Designing a minibinder against the FAD assembly factor SdhE

The surface that the binder covers on SdhE, an FAD assembly factor from Legionellaceae, consists mainly of one helix and the loop leading into it. Hydrophobic side chains lie there among acidic and basic ones, with a neighbouring helix and the C-terminal tail at the edges. The binder is a helical protein of 94 residues. All structures and binding outcomes here come from a computer model, and none is measured.

Target sequence: MNIEERKAKIRWQSRRGMLELDVILERFLKARLNDMTTLELDVFEAVLNNPDPDLYAWLMGYESSSNKEFADCVTTIRSYNQFKSID

Starting binder: SLSEAEILEIFIKKYEHLLRRLENAKSLKEARRILIEEGESGAYLDQLAYRNSNYYGGLKVLASMIKSEDDLKFIIEVIKIKIEDLKAEKKAAQ

Backbone model:
Amino acid sequence: MNIEERKAKIRWQSRRGMLELDVILERFLKARLNDMTTLELDVFEAVLNNPDPDLYAWLMGYESSSNKEFADCVTTIRSYNQFKSID
Amino acid sequence: SLSEAEILEIFIKKYEHLLRRLENAKSLKEARRILIEEGESGAYLDQLAYRNSNYYGGLKVLASMIKSEDDLKFIIEVIKIKIEDLKAEKKAAQ
């Protein structure tokens, strides 16, 4: 799979159907997808292969993955999003 | 009972209405209010048992994400993508 096909697959996988997740992931992808290394893409895809309830809990900051590599990736994704400025 | 395509059309129309209101919002405060109001008025959509829909909860979260005009523009872009994805899904279901 060439890199442009891989990026298209990742964008498709990142659209989870829960609009709040879609916003979080799309903001990260707009900032990073075009300059991520192959190793970074591998980890990101592995994170996306988790069920939506797990992703939601991690990306919203309610829980952390027991997998350190996933937890570090989620922390990075979250750094591109801002929460709770209006409460 | 509603077909999959009919359920998808209901969601498409709700998101299209939301989009039109957001595009006409005159302030960030109004945009947040629109998201909350549309979430409340569409809360019944979560009873249609269509996949893992979280229409009301999701729009409330989006309202909390608006800090700047750039945040609002980004949310509008994502809603447009959501509408196009739903339209493609509806076409495949027919």

In the starting design, binder helix 3 lays V61, L62 and M65 over a patch that includes the target's L19, V23, I24 and M60. Binder helix 4 sets F74 and V78 against the target helix, while its D71, E77 and D85 pair with the target's R27, K30 and R15. Each candidate is built on and compared with the baseline, the best design so far.

The first candidate, R32→K/I79→R, is predicted to impair binding. Binder position 32, in helix 2, has no lasting contact with the target as either residue. In helix 4, I79 only grazes the target's L19, whereas the arginine rests against it and forms a salt bridge with the target's E20. The binder also docks differently, so the new contacts may come at the expense of the original fit, though neither change is tested alone.

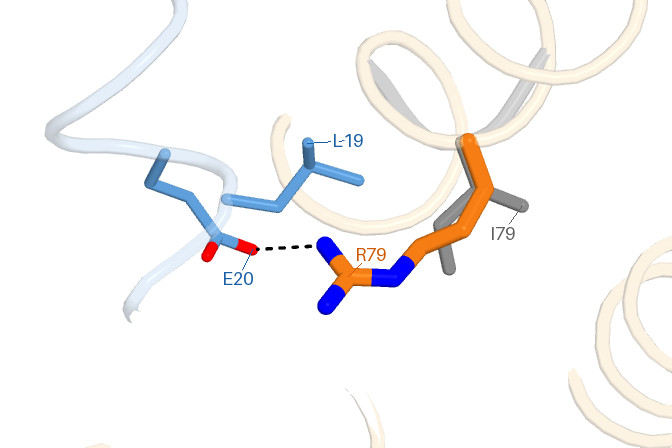
I79→R beside target L19 and E20, with the old binder laid onto the new pose, the old side chain in gray, the new in orange and target residues in blue. Throughout, dashed lines are the polar contacts of just the one model drawn; the discussion ignores those that don't recur across predictions.

F74→Y, in helix 4, gives a poorer predicted binder. The phenylalanine lies against the target's V23, E26, R27 and K30, and tyrosine keeps the charged neighbours but loses V23. The added hydroxyl may draw the ring away from that hydrophobic side chain.

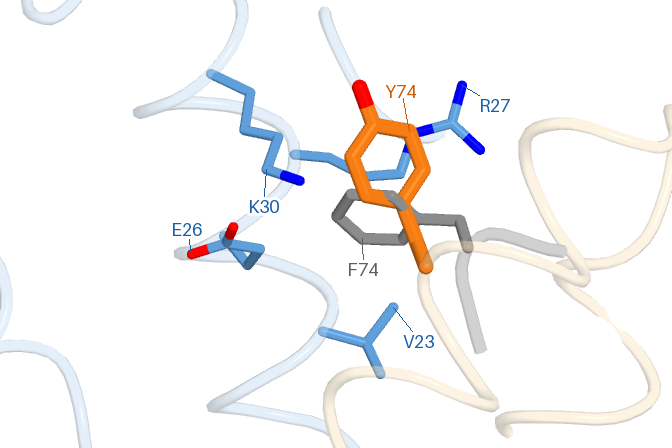
F74→Y with target V23, E26, R27 and K30.

Changing helix 4 by V78→N/D85→N is expected to hurt. N78 hydrogen-bonds to the target's R15 and still meets V23, but gives up the valine's packing against D22 and E26. The uncharged N85 loses the salt bridge to target R15, and several contacts elsewhere rearrange. Either the lost packing or the lost charge pair could be responsible.

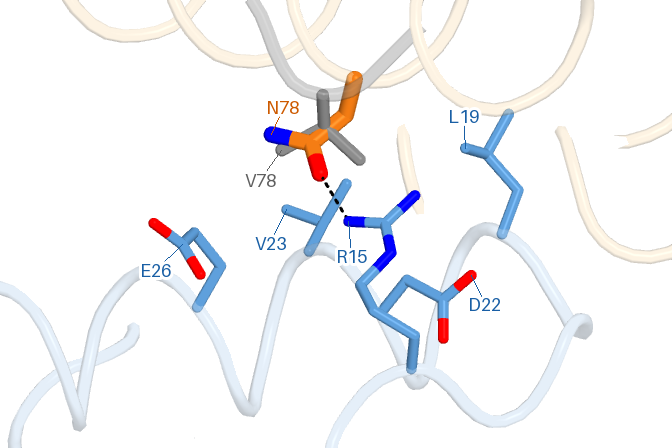
V78→N with target R15, L19, D22, V23 and E26.

E77→R, a charge reversal in helix 4, is predicted to impair binding. It trades a salt bridge with the target's K30 for one with E26, and binder F74 loses touch with target V23. The two bridges seem not to be interchangeable, perhaps because the arginine disturbs the nearby ring.

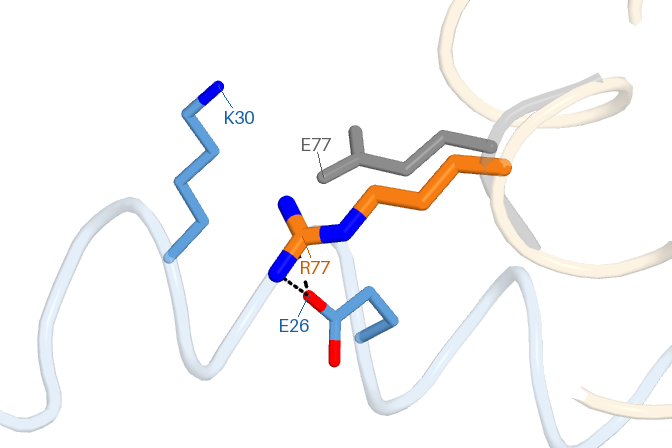
E77→R with target E26 and K30.

The candidate L62→M/K67→Q is a poorer predicted binder. In helix 3, leucine spans the target's L19 and V23, while methionine reaches only L19. In the following loop, glutamine leans on the target's K84 and gives up the lysine's hydrogen bond to Q82. Less complete cover of V23 is a plausible cause, but the two changes are not separated.

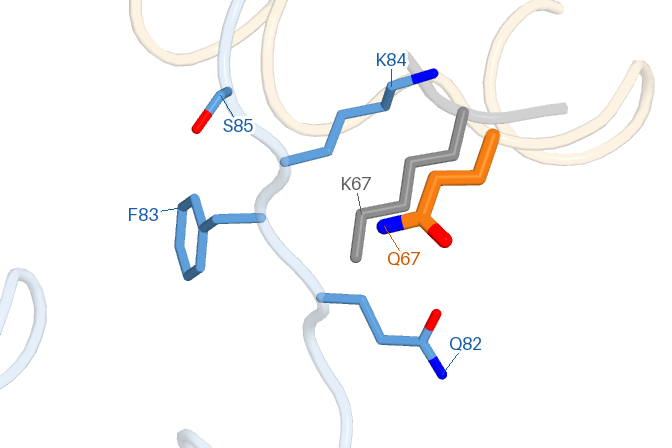
K67→Q with target Q82, F83, K84 and S85.

Y56→M, in the binder loop before helix 3, is predicted to improve binding. Neither side chain holds a consistent contact with the target, so the interface offers no explanation. M56 joins the baseline.

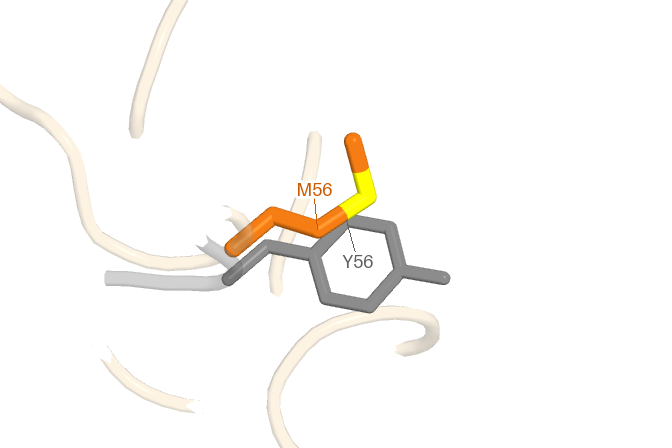
Y56→M, with no target residue near enough to draw.

Together, L18→F/Y55→Q are expected to hurt. The phenylalanine in binder helix 1 comes just within reach of the target's L19, and loop position 55 has no stable contact before or after. Binder I79 gains packing against target L19, while binder M65 comes off target V23. This candidate alone cannot show which change is at fault.

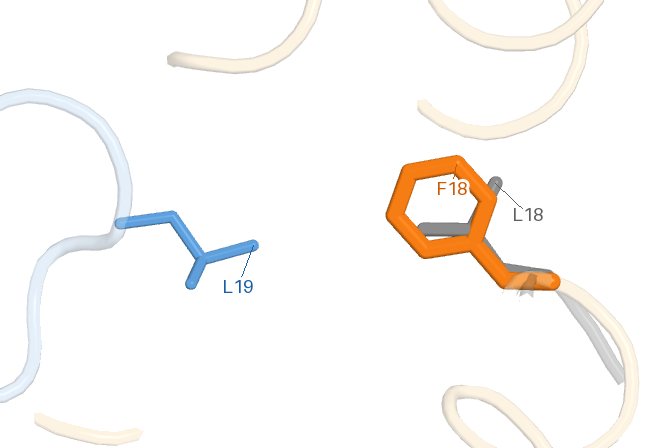
L18→F with target L19.

Y55→Q by itself is predicted to impair binding, even though the glutamine gains a hydrogen bond to the backbone of the target's G17. The aromatic ring may support the binder loop in a way that this bond cannot replace. The change could account for the previous result, which leaves the effect of L18→F uncertain.

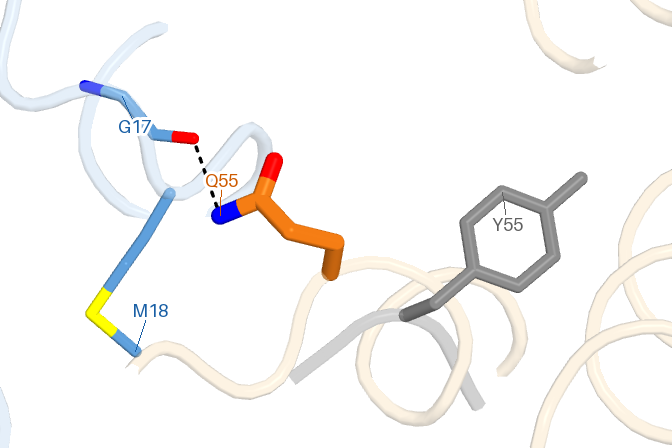
Y55→Q with target G17 and M18.

With K67→Y, predicted binding is essentially unchanged. Like the lysine, tyrosine lies against the target's Q82 and K84, and it adds a hydrogen bond to the K84 backbone. An extra bond to this tail appears to be worth little, and the baseline keeps K67.

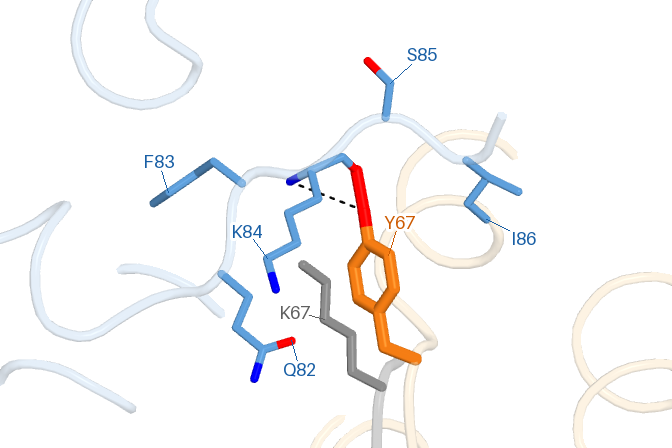
K67→Y with the target tail from Q82 to I86.

L59→I/I79→T makes a better predicted binder. In helix 3, isoleucine settles against the target's L19, which leucine only brushed, while position 79 stays at the fringe of that residue. Elsewhere, binder E77 bridges to target K30, and binder V61 and M65 lose contact with target E20 and V23, respectively. Closer hydrophobic packing at position 59 is a reasonable explanation, although neither change is isolated. Both are carried forward.

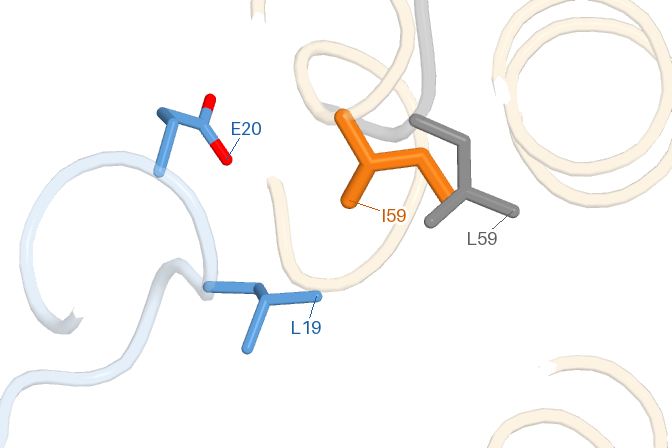
L59→I with target L19 and E20.

L18→E, in binder helix 1, is predicted to impair binding severely. Both side chains only skim the target's L19, but the binder shifts and its I59 loses its hold on that leucine. New contacts with the target's G17, N81 and F83 do not make up the difference. A charge beside this hydrophobic cluster probably disrupts its packing.

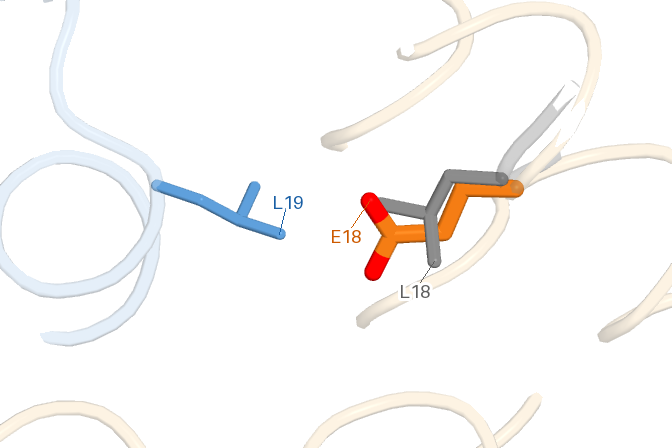
L18→E with target L19.

F74→V is expected to hurt badly. The ring reaches across the target's V23, E26, R27 and K30, whereas valine meets only R27. Binder E77 also ends up near the like-charged target E26, and binder K82 loses its salt bridge to target D22. Valine appears too small to cover this stretch of helix, so hydrophobicity alone is not enough.

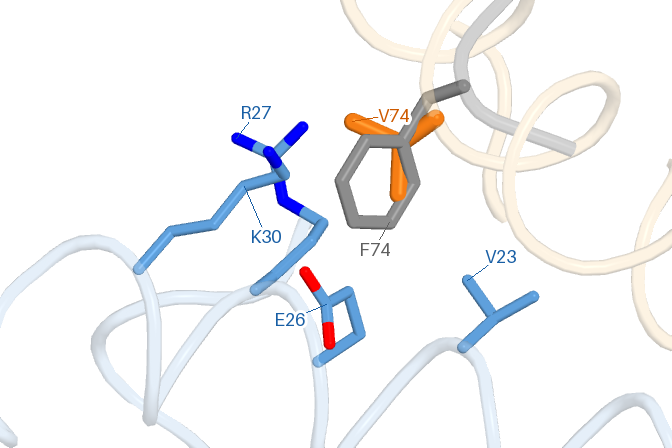
F74→V with target V23, E26, R27 and K30.

The pair L18→I/D85→N yields a much poorer predicted binder. Isoleucine loses the leucine's faint contact with target L19, and asparagine retains only a glancing contact with target R15 in place of packing and a salt bridge. Both candidates containing D85→N lose that bridge and fare worse, which suggests that the charge matters. The β-branched isoleucine may also fit poorly in helix 1.

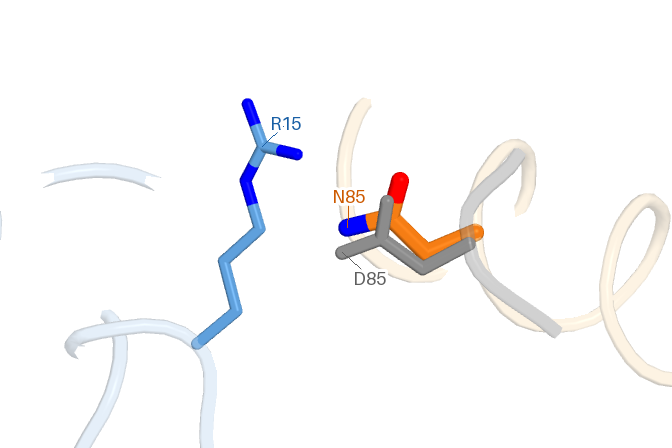
D85→N with target R15.

S53→K, in the loop before binder helix 3, is expected to help. Serine lightly touches the target's M18, and lysine is similarly marginal against G17 and D52. The bridge from binder E77 to target K30 disappears. Attraction to the acidic D52 is conceivable, but these slight contacts do not explain the gain. K53 enters the baseline.

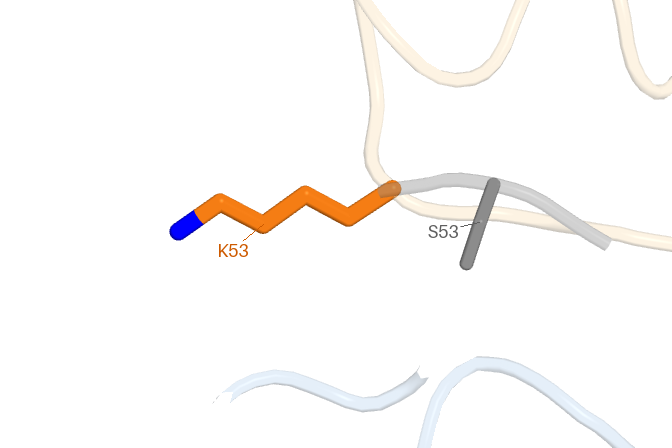
S53→K, with the old binder laid onto the new pose and no target residue near enough to draw.

K53→Q/N54→Q leaves predicted binding about where it is. Both loop positions remain at the edge of the target's G17, with position 53 also near its D52. Removing the positive charge at no evident cost argues against a simple electrostatic reason for the previous gain. The baseline retains K53 and N54.

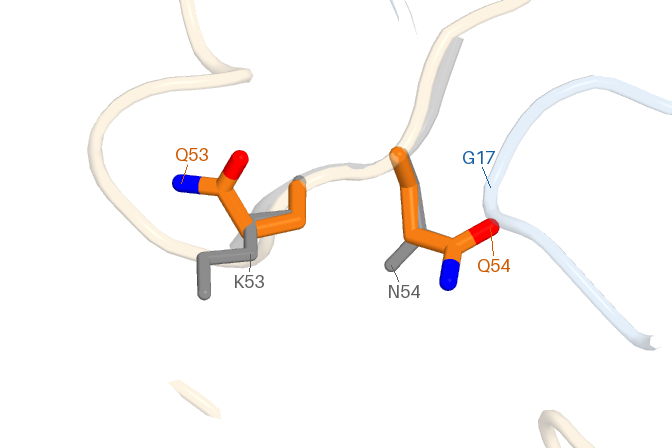
K53→Q/N54→Q with target G17.

K67→G is expected neither to help nor to hurt, and is not adopted. In this baseline the lysine only brushes the target's Q82 and K84, and glycine stays near Q82. Since the position tolerates both tyrosine and glycine, L62→M becomes the likelier cause of the earlier L62→M/K67→Q result.

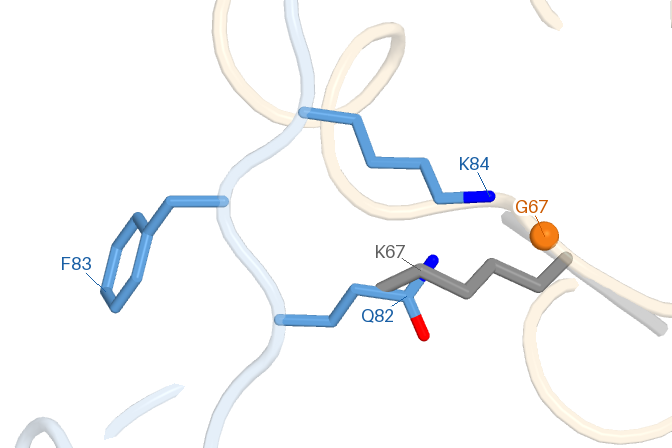
K67→G with target Q82, F83 and K84.

V78→A is predicted to impair binding greatly. Valine fits against the target's D22, V23 and E26, while alanine scarcely reaches L19 and V23. Binder I75 loses its contact with target V23 as well. The site seems to need valine's nonpolar bulk, a reading consistent with the earlier candidate containing asparagine here.

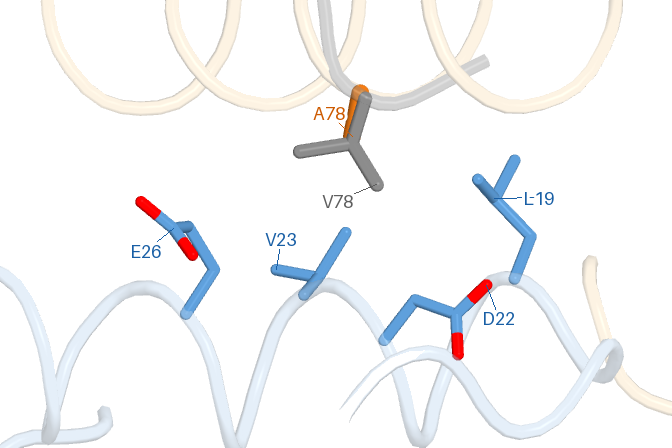
V78→A with target L19, D22, V23 and E26.

I59→V, in helix 3, produces a poorer predicted binder. Both residues sit against the target's L19, so no lost partner accounts for the result. Valine is one carbon smaller and may fill the space less snugly.

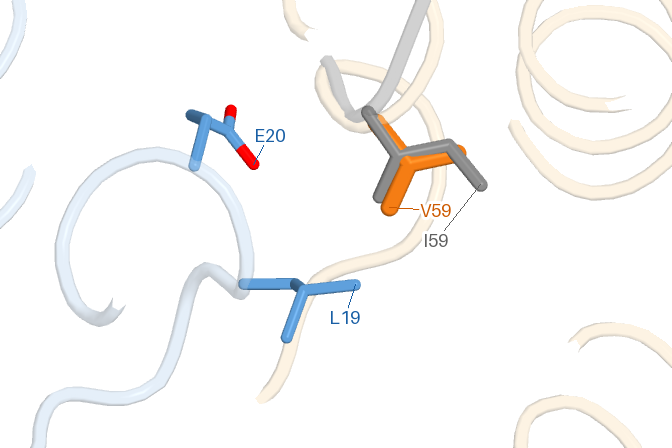
I59→V with target L19 and E20.

Y15→W, in binder helix 1, is expected to hurt a great deal. Either ring contacts the target's L19, but with tryptophan, binder Y55 loses its backbone hydrogen bond to target G17 and binder F74 leaves target K30. Binder K82 also moves its hydrogen bond from the backbone of target R16 to that of G17. The larger ring probably crowds the site and unsettles contacts beyond it.

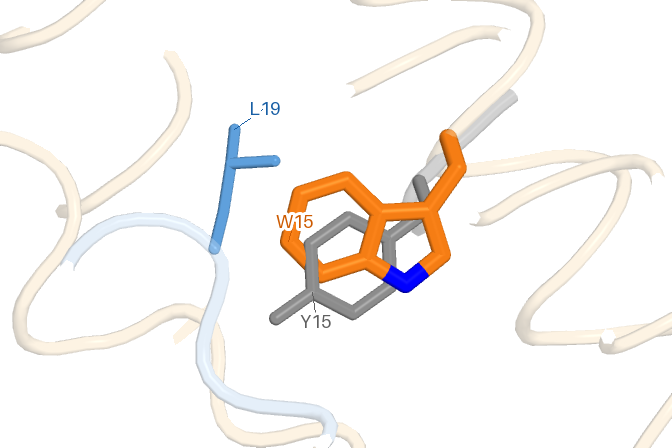
Y15→W with target L19.

The best design overall carries S53→K/Y56→M/L59→I/I79→T. It is a far better predicted binder than the starting design, and its interface is modelled with confidence.

Final binder: SLSEAEILEIFIKKYEHLLRRLENAKSLKEARRILIEEGESGAYLDQLAYRNKNYMGGIKVLASMIKSEDDLKFIIEVTKIKIEDLKAEKKAAQ

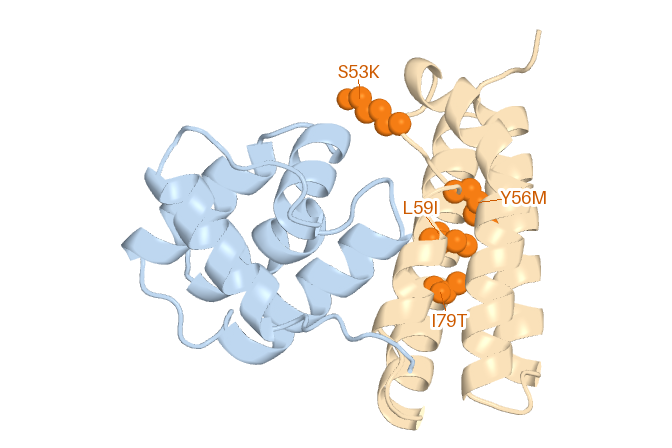
The final complex, with the target in pale blue, the binder in pale orange and the side chains that differ from the start as orange spheres.

The predictions favor a closely fitted hydrophobic cover over the target's L19 and V23. Binder Y15, I59 and L62 surround the former, and L62, F74, I75 and V78 meet the latter, with V61 and M65 extending the cover to the target's M60, I24 and F83. Size and shape matter. Among the residues tried, the binder does best with phenylalanine at 74, valine at 78, isoleucine at 59, tyrosine at 15 and probably leucine at 62 and 18.

Around that core, the favored design pairs binder D71 with target R27, binder K82 with target D22 and binder D85 with target R15, although none of these bridges is tested in isolation. In the loop before helix 3, the predictions favor tyrosine at 55, which lies against target M18 and bonds backbone to backbone with target G17. They also favor methionine at 56 and lysine or perhaps glutamine at 53, for reasons the contacts leave open. Binder position 67 tolerates very different residues.

The changes to avoid in the binder are smaller side chains at 59, 74 or 78, tyrosine at 74, a larger ring at 15, an acid at 18 and arginine at 77. A new hydrogen bond or salt bridge does not by itself improve predicted binding, and the predictions favor keeping the hydrophobic fit intact over adding one.